# Shaping a helical minibinder against an AraC family regulator

The target is an AraC family transcriptional regulator from Blautia: MLGAIPGGLDIEKTYQLIDLYVQECERMQTIESVKSLQYAMIQDFCRRTGDIRIPEGISSEVYSCMNYIRGHINEPINIEDVAKQIHRSSSYTMKCFKDELGINMGAYITRCKLEEAKSLLTYSDKSLAEIADYLCFSSQSYFQNVFKKKYNVTPMQYRKQTQHLQNTQ

The starting binder is an 85-residue minibinder: PLTEEEFRELLRELLDEIARESERNIEELLERSRRIRRRRDDDDDEDEERLILLLAKAVVYGTARAFMYYVDLYAAVERRHRRRR

Predicted starting complex, target first:
Amino acid sequence: MLGAIPGGLDIEKTYQLIDLYVQECERMQTIESVKSLQYAMIQDFCRRTGDIRIPEGISSEVYSCMNYIRGHINEPINIEDVAKQIHRSSSYTMKCFKDELGINMGAYITRCKLEEAKSLLTYSDKSLAEIADYLCFSSQSYFQNVFKKKYNVTPMQYRKQTQHLQNTQ
Amino acid sequence: PLTEEEFRELLRELLDEIARESERNIEELLERSRRIRRRRDDDDDEDEERLILLLAKAVVYGTARAFMYYVDLYAAVERRHRRRR
Repeated sequence: MLGAIPGGLDIEKTYQLIDLYVQECERMQTIESVKSLQYAMIQDFCRRTGDIRIPEGISSEVYSCMNYIRGHINEPINIEDVAKQIHRSSSYTMKCFKDELGINMGAYITRCKLEEAKSLLTYSDKSLAEIADYLCFSSQSYFQNVFKKKYNVTPMQYRKQTQHLQNTQ
Repeated sequence: PLTEEEFRELLRELLDEIARESERNIEELLERSRRIRRRRDDDDDEDEERLILLLAKAVVYGTARAFMYYVDLYAAVERRHRRRR
């Protein structure tokens, strides 16, 4: 655990987050989506408790790429910079990433940004334009489209739902 | 007696074990689903795929419940420390 963290785990919001994952799971129609959801839930929960894990079946090289991406989602990310983290070509890095994670690196970057967007929608006052700009989406319209495609609700609908759950406790 | 730091370390170790087991279970079900799809085009195969999906959801629900138990334990430790010793 990261030292003595003042305030610690926000117990009520953590219960609410777990409930949201359960609700999302009920809507899943493919095992691939259930796996993606399970991965997200475990990573989110472990991150909130300060437990950082290397996922099983992921090489240290791909894990390094994932960490670089997660640490730079508020900056433009290019493939060359990610590949430099493991001292490999861009072609090798993209292939290795796709082979091990089952999604291409661009899709992973978008997924990481969308996961952060969920937190910003729930826990911040940032407008949709500010979120899109902060996460380096090409436009607010693009952000809203990919968010809705991924989660089946608009960012504003998501904010309304999750802020409602915060208030009912 | 267990210190707060020792308890948090134990809780973290238990969380790691639950997470690893959950990930392993989903990977096994996913691999089974992939084998069924490679055989394909049988009504029994479609029913089996639907069952595997249901089992994968059950793994997620079990993991969520385990995480809720860990939050319960965390809350109990927080209440003890709030009450002062």

Two binder helices form the interface. Helix 1 runs past target I31, K35, Q38, I42 and F45. Helix 2 covers a largely nonpolar stretch, from target V34 and C25 through M41 to I18, Y15 and I11.

All structures and effects on binding here are computed, not measured. Each mutant is made from the best design so far, called the reference, and compared with it. Position numbers in a change always belong to the binder.

## The central face of the two helices

The first mutant combines A to N at position 19 with A to E at position 56. It is predicted to leave the binder far less able to bind the target. Binder A19 lies against target I42 and R53, whereas the asparagine finds no lasting partner. Binder A56 touches target I31 and V34, while the glutamate meets V34 and K35. The binder shifts, and its L15 leaves target F45 and C46. Polar groups probably suit these greasy spots poorly, though neither change is tested alone.

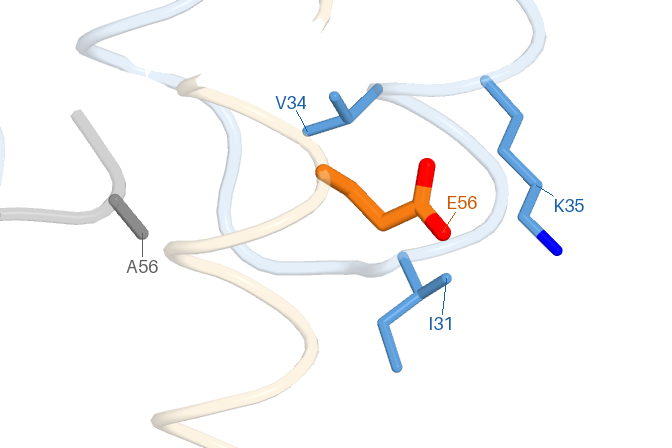
A to E at position 56 beside target I31, V34 and K35, with the old side chain gray, the new one orange and target residues blue. These views use one predicted model apiece and draw its polar contacts as dashes; the description keeps to bonds found in a majority of the models.

When M to R at position 68 is introduced, predicted binding improves. The methionine rests on target Y15 and I18. The arginine keeps Y15 and adds a salt bridge to target D19, while binder F67 picks up I18. Arginine seems to suit this spot because its long stem can lie along a ring while its charged tip reaches an acid. This mutant becomes the reference.

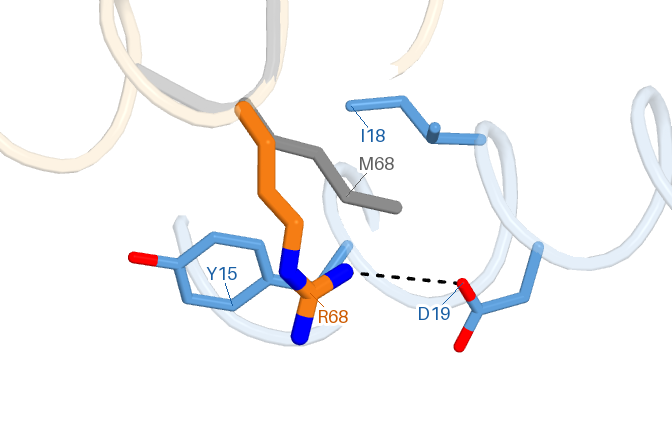
M to R at position 68, with target Y15, I18 and D19.

Adding E to D at position 23 and A to N at position 56 is expected to make binding much weaker. In the reference, binder E23 touches target Y63 and hydrogen-bonds to target S64 and N67. The shorter aspartate holds no consistent contact. The asparagine at 56 only grazes target I31, V34 and K35, and the binder docks differently. Lost reach at 23 or added size and polarity at 56 could be responsible.

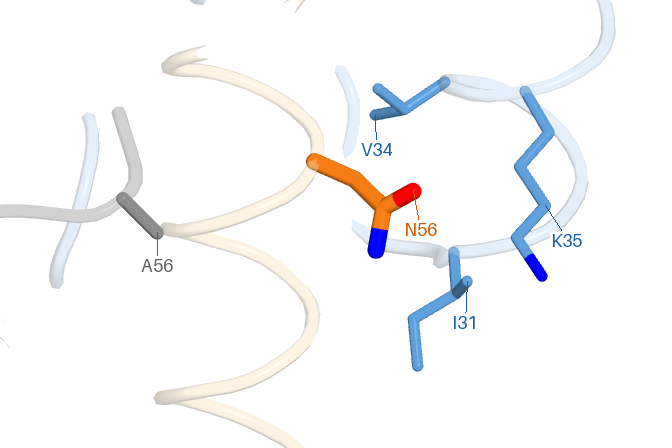
A to N at position 56, with target I31, V34 and K35.

With F to A at position 67, modelled binding weakens sharply. The phenylalanine spans target I18, M41, I42 and F45, but alanine retains only I18 and F45. Binder L15 also loses target C46. A methyl group cannot fill the space of a ring, so this single change suggests that F67 is a hydrophobic anchor.

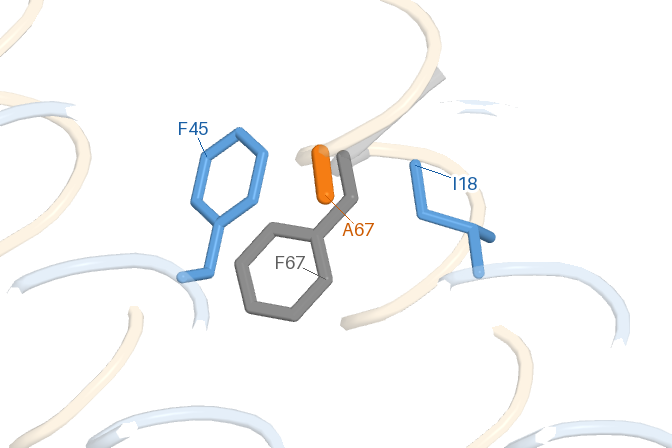
F to A at position 67, with target I18 and F45.

## Along helix 2

The variant with D to G at position 72 is predicted to bind about as well as the reference. The aspartate hydrogen-bonds to target Y15, which the glycine hardly reaches. Binder Y74 also loses its bond to the backbone of target L9. These bonds appear dispensable, perhaps because water is an equally good partner. The reference keeps D72.

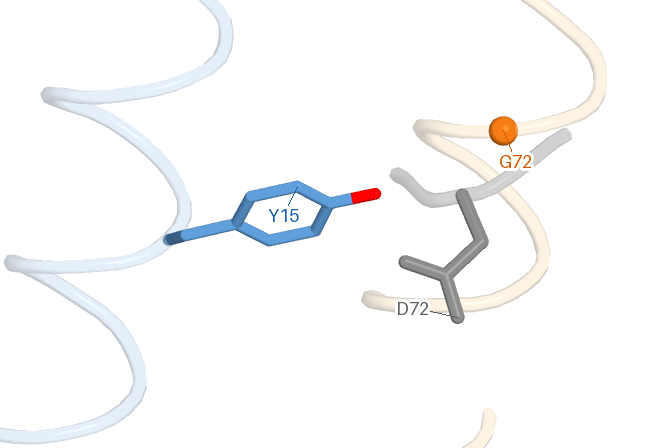
D to G at position 72, with target Y15.

When A to P at position 75 is introduced, computed binding is greatly weakened. The alanine sits against target I11, whereas the proline has no stable contact and the binder moves. Proline lacks the backbone NH that a helix needs for hydrogen bonding, so a distorted helix 2 may matter more than the lost contact.

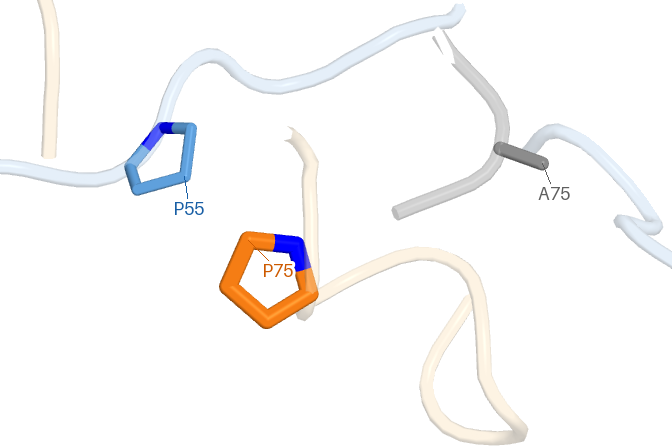
A to P at position 75, with target P55.

Making the change V to W at position 60 is expected to leave binding far weaker. The valine nestles against target C25 and M41. With tryptophan, no reliable bound arrangement emerges, so there are no new contacts to read. The likely explanation is that the double ring is too large for this space, however hydrophobic it is.

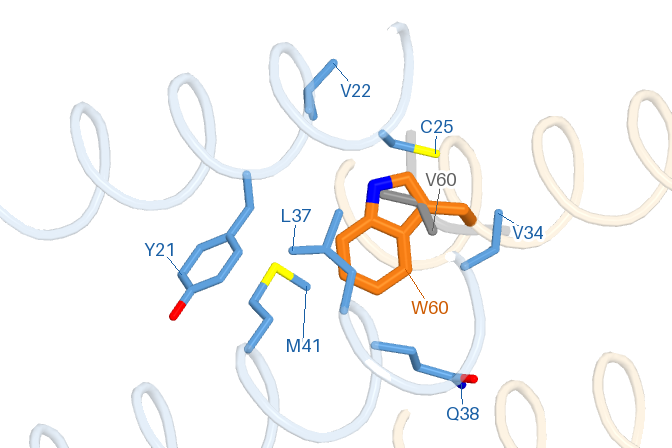
V to W at position 60, with target Y21, V22, C25, V34, L37, Q38 and M41.

## The flanks of the interface

With I to L at position 26 and Y to E at position 74, predicted binding holds steady. Leucine lies against target K35 and Q38, just as isoleucine does. The tyrosine touches target L9 and I11 and bonds to the L9 backbone, while the glutamate merely brushes I11. Elsewhere, binder E23 gains a salt bridge with target K35. Either Y74 contributes little or gains offset its loss. Neither change is kept.

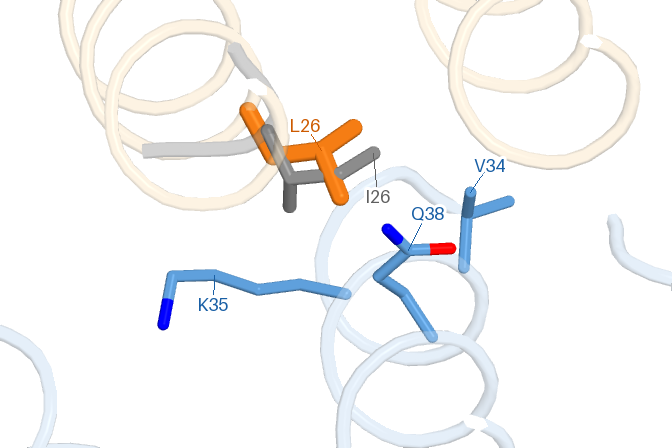
I to L at position 26, with target V34, K35 and Q38.

The mutant with E to K at position 23 and F to T at position 67 is predicted to be much less able to bind. No dependable placement is found for it. One change reverses the charge of a residue that bonds to target S64 and N67. The other replaces the ring covering target I18, M41, I42 and F45 with a small polar group. Given the alanine result, losing the ring could be enough, so the role of position 23 stays uncertain.

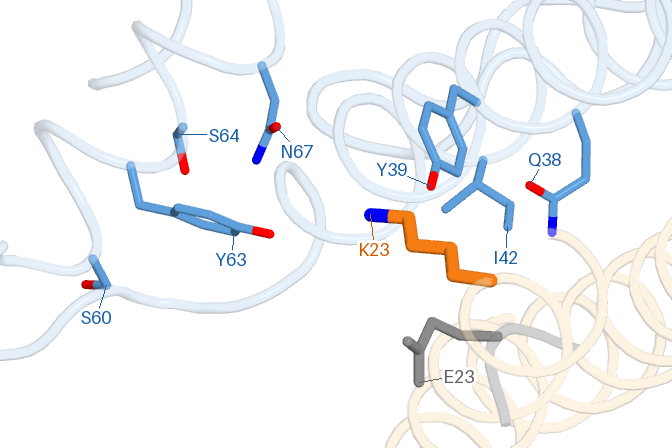
E to K at position 23, with target Q38, Y39, I42, S60, Y63, S64 and N67.

When R to N at position 83 is introduced, modelled binding is essentially unchanged. Neither side chain, near the end of helix 2, keeps hold of the target, which plausibly explains the indifference. R83 stays.

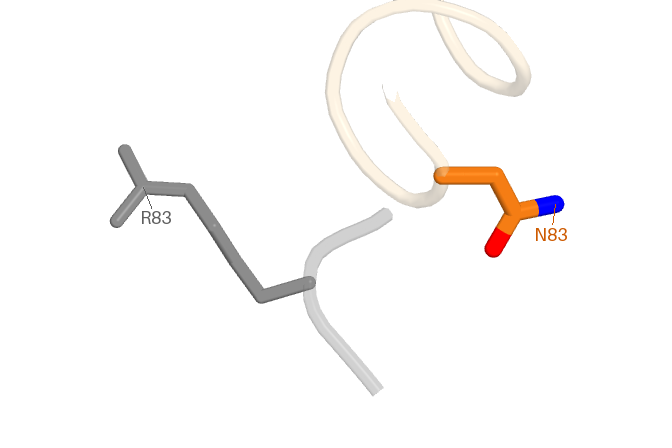
R to N at position 83, with no target residue close enough to be drawn.

Adding I to M at position 26 and E to Q at position 78 is expected to make binding tighter. Methionine keeps the contacts with target K35 and Q38, and its flexible chain may settle well along their stems. The glutamine removes a charge and lightly touches target I11, where the glutamate has no regular partner. Binder K57 gains target V34, while binder A19 loosens from target I42. These small differences do not show which change helps. Both enter the reference.

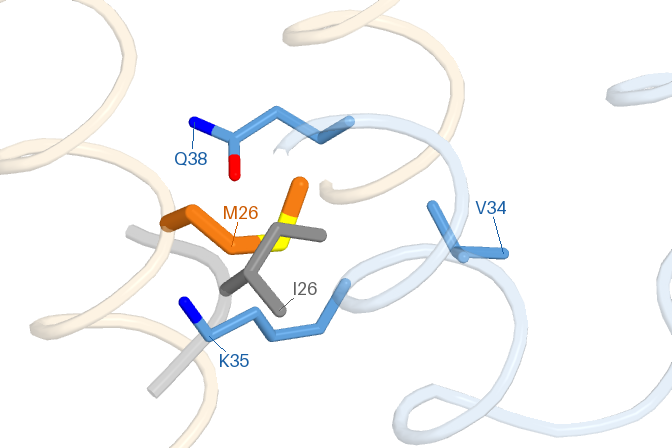
I to M at position 26, with target V34, K35 and Q38.

With R to K at position 37 and K to R at position 57, computed binding stays about level. Binder R37 forms a salt bridge with target E32 that lysine does not maintain. Binder K57 lies along target C25, M28 and V34 and bonds to the backbone of E26 and M28. Arginine there keeps only the C25 contact and the M28 bond. The lost contacts appear to cost little, and the reference is unchanged.

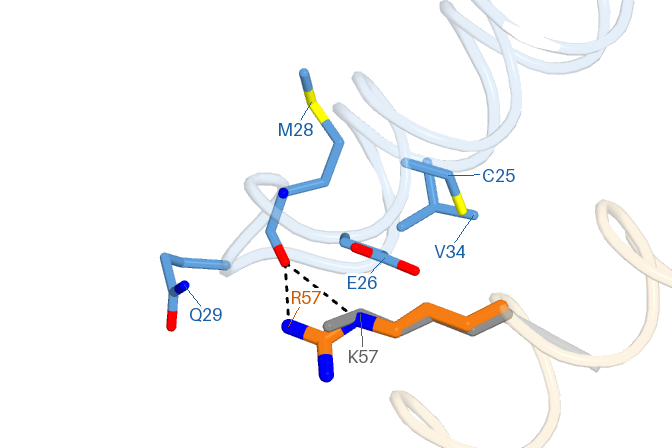
K to R at position 57, with target C25, E26, M28, Q29 and V34.

## Around target V34, M41 and I42

The variant with F to L at position 67 and D to G at position 72 is predicted to bind less well. Leucine holds target M41 and F45 but gives up I18 and I42, and glycine again loses the bond to target Y15. Since the glycine alone is neutral in an earlier reference, suspicion falls on the leucine. Its penalty is milder than alanine's, consistent with a partly filled hydrophobic space.

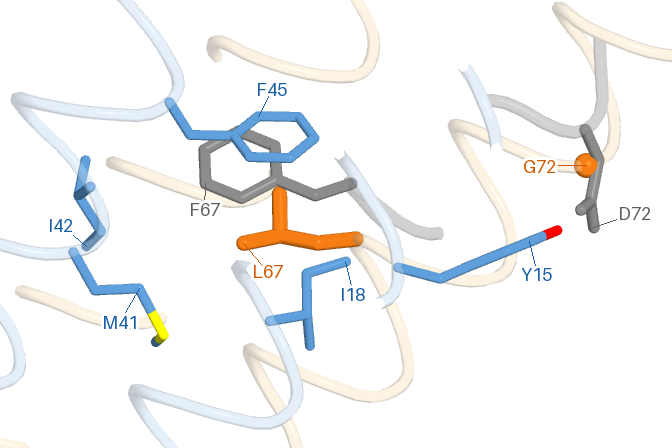
F to L at position 67 and D to G at position 72, with target Y15, I18, M41, I42 and F45.

When A to Y at position 56 is introduced, predicted binding falls steeply. Tyrosine keeps target I31 and V34 and adds K35, but the binder shifts. Its S22 loses a backbone hydrogen bond with target Q38, and its L30 leaves target I31 and K35. Glutamate, asparagine and tyrosine are all larger than alanine, and all accompany an altered pose, which suggests that space is the limit here.

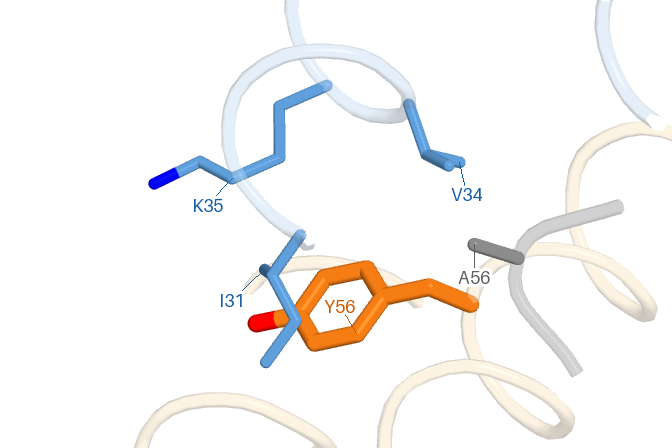
A to Y at position 56, with target I31, V34 and K35.

Adding M to Y at position 26 and T to R at position 63 is expected to make binding far weaker. The tyrosine extends from target K35 and Q38 onto I31 and V34. Binder T63 rests on target M41, but the arginine only skims M41 and Q38. The binder moves, and its S22 again loses the backbone bond with Q38. Either larger side chain could be prying the surfaces apart.

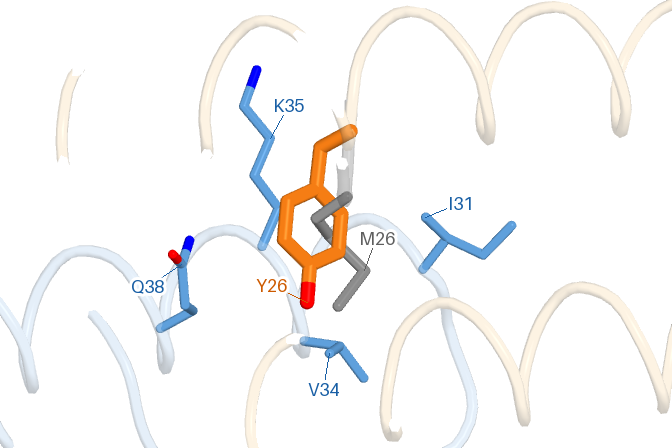
M to Y at position 26, with target I31, V34, K35 and Q38.

With A to V at position 19 and R to S at position 20, modelled binding improves. The alanine now scarcely reaches target I42, whereas valine packs against it in a shifted pose. Neither residue at 20 makes a persistent contact. A slightly larger nonpolar group closing a gap is a reasonable explanation, and it fits the lost contact with asparagine at 19, but an indirect effect of the serine remains possible. Both changes are kept.

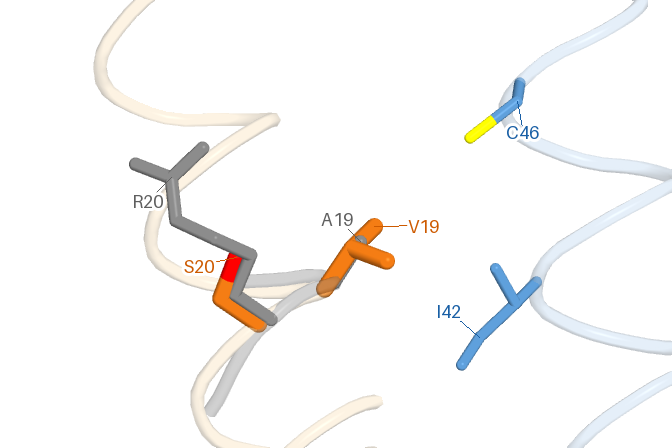
A to V at position 19 and R to S at position 20, with target I42 and C46.

## What this target wants

That last mutant is the best design overall: PLTEEEFRELLRELLDEIVSESERNMEELLERSRRIRRRRDDDDDEDEERLILLLAKAVVYGTARAFRYYVDLYAAVQRRHRRRR

It carries V19, S20, M26, R68 and Q78. It is predicted to bind far better than the starting binder, with a confidently modelled interface.

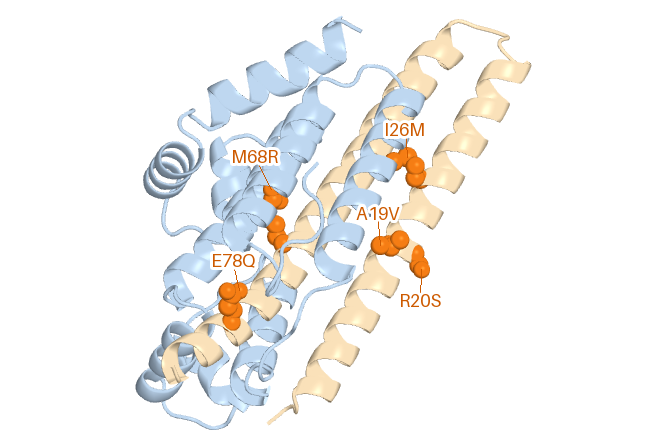
The final complex, with the target pale blue, the binder pale orange and side chains that differ from the start as orange spheres.

The predictions favor a hydrophobic center matched in size to the target. Binder position 67 wants an aromatic ring over target I18, M41, I42 and F45. Position 56 wants alanine against target I31 and V34, and position 60 a compact residue such as valine against target C25 and M41. Arginine is favored at 68, where it pairs with target D19 and, in the final model, target E115.

With less certainty, because the changes come in pairs, the predictions favor valine at 19 against target I42 and a nonaromatic hydrophobic chain at 26 along target K35 and Q38. Binder positions 37, 57, 72, 74 and 83 tolerate the substitutions tried. The changes to avoid are added bulk at 56 or 60, a smaller residue at 67, proline at 75 and, more tentatively, tyrosine at 26 together with arginine at 63.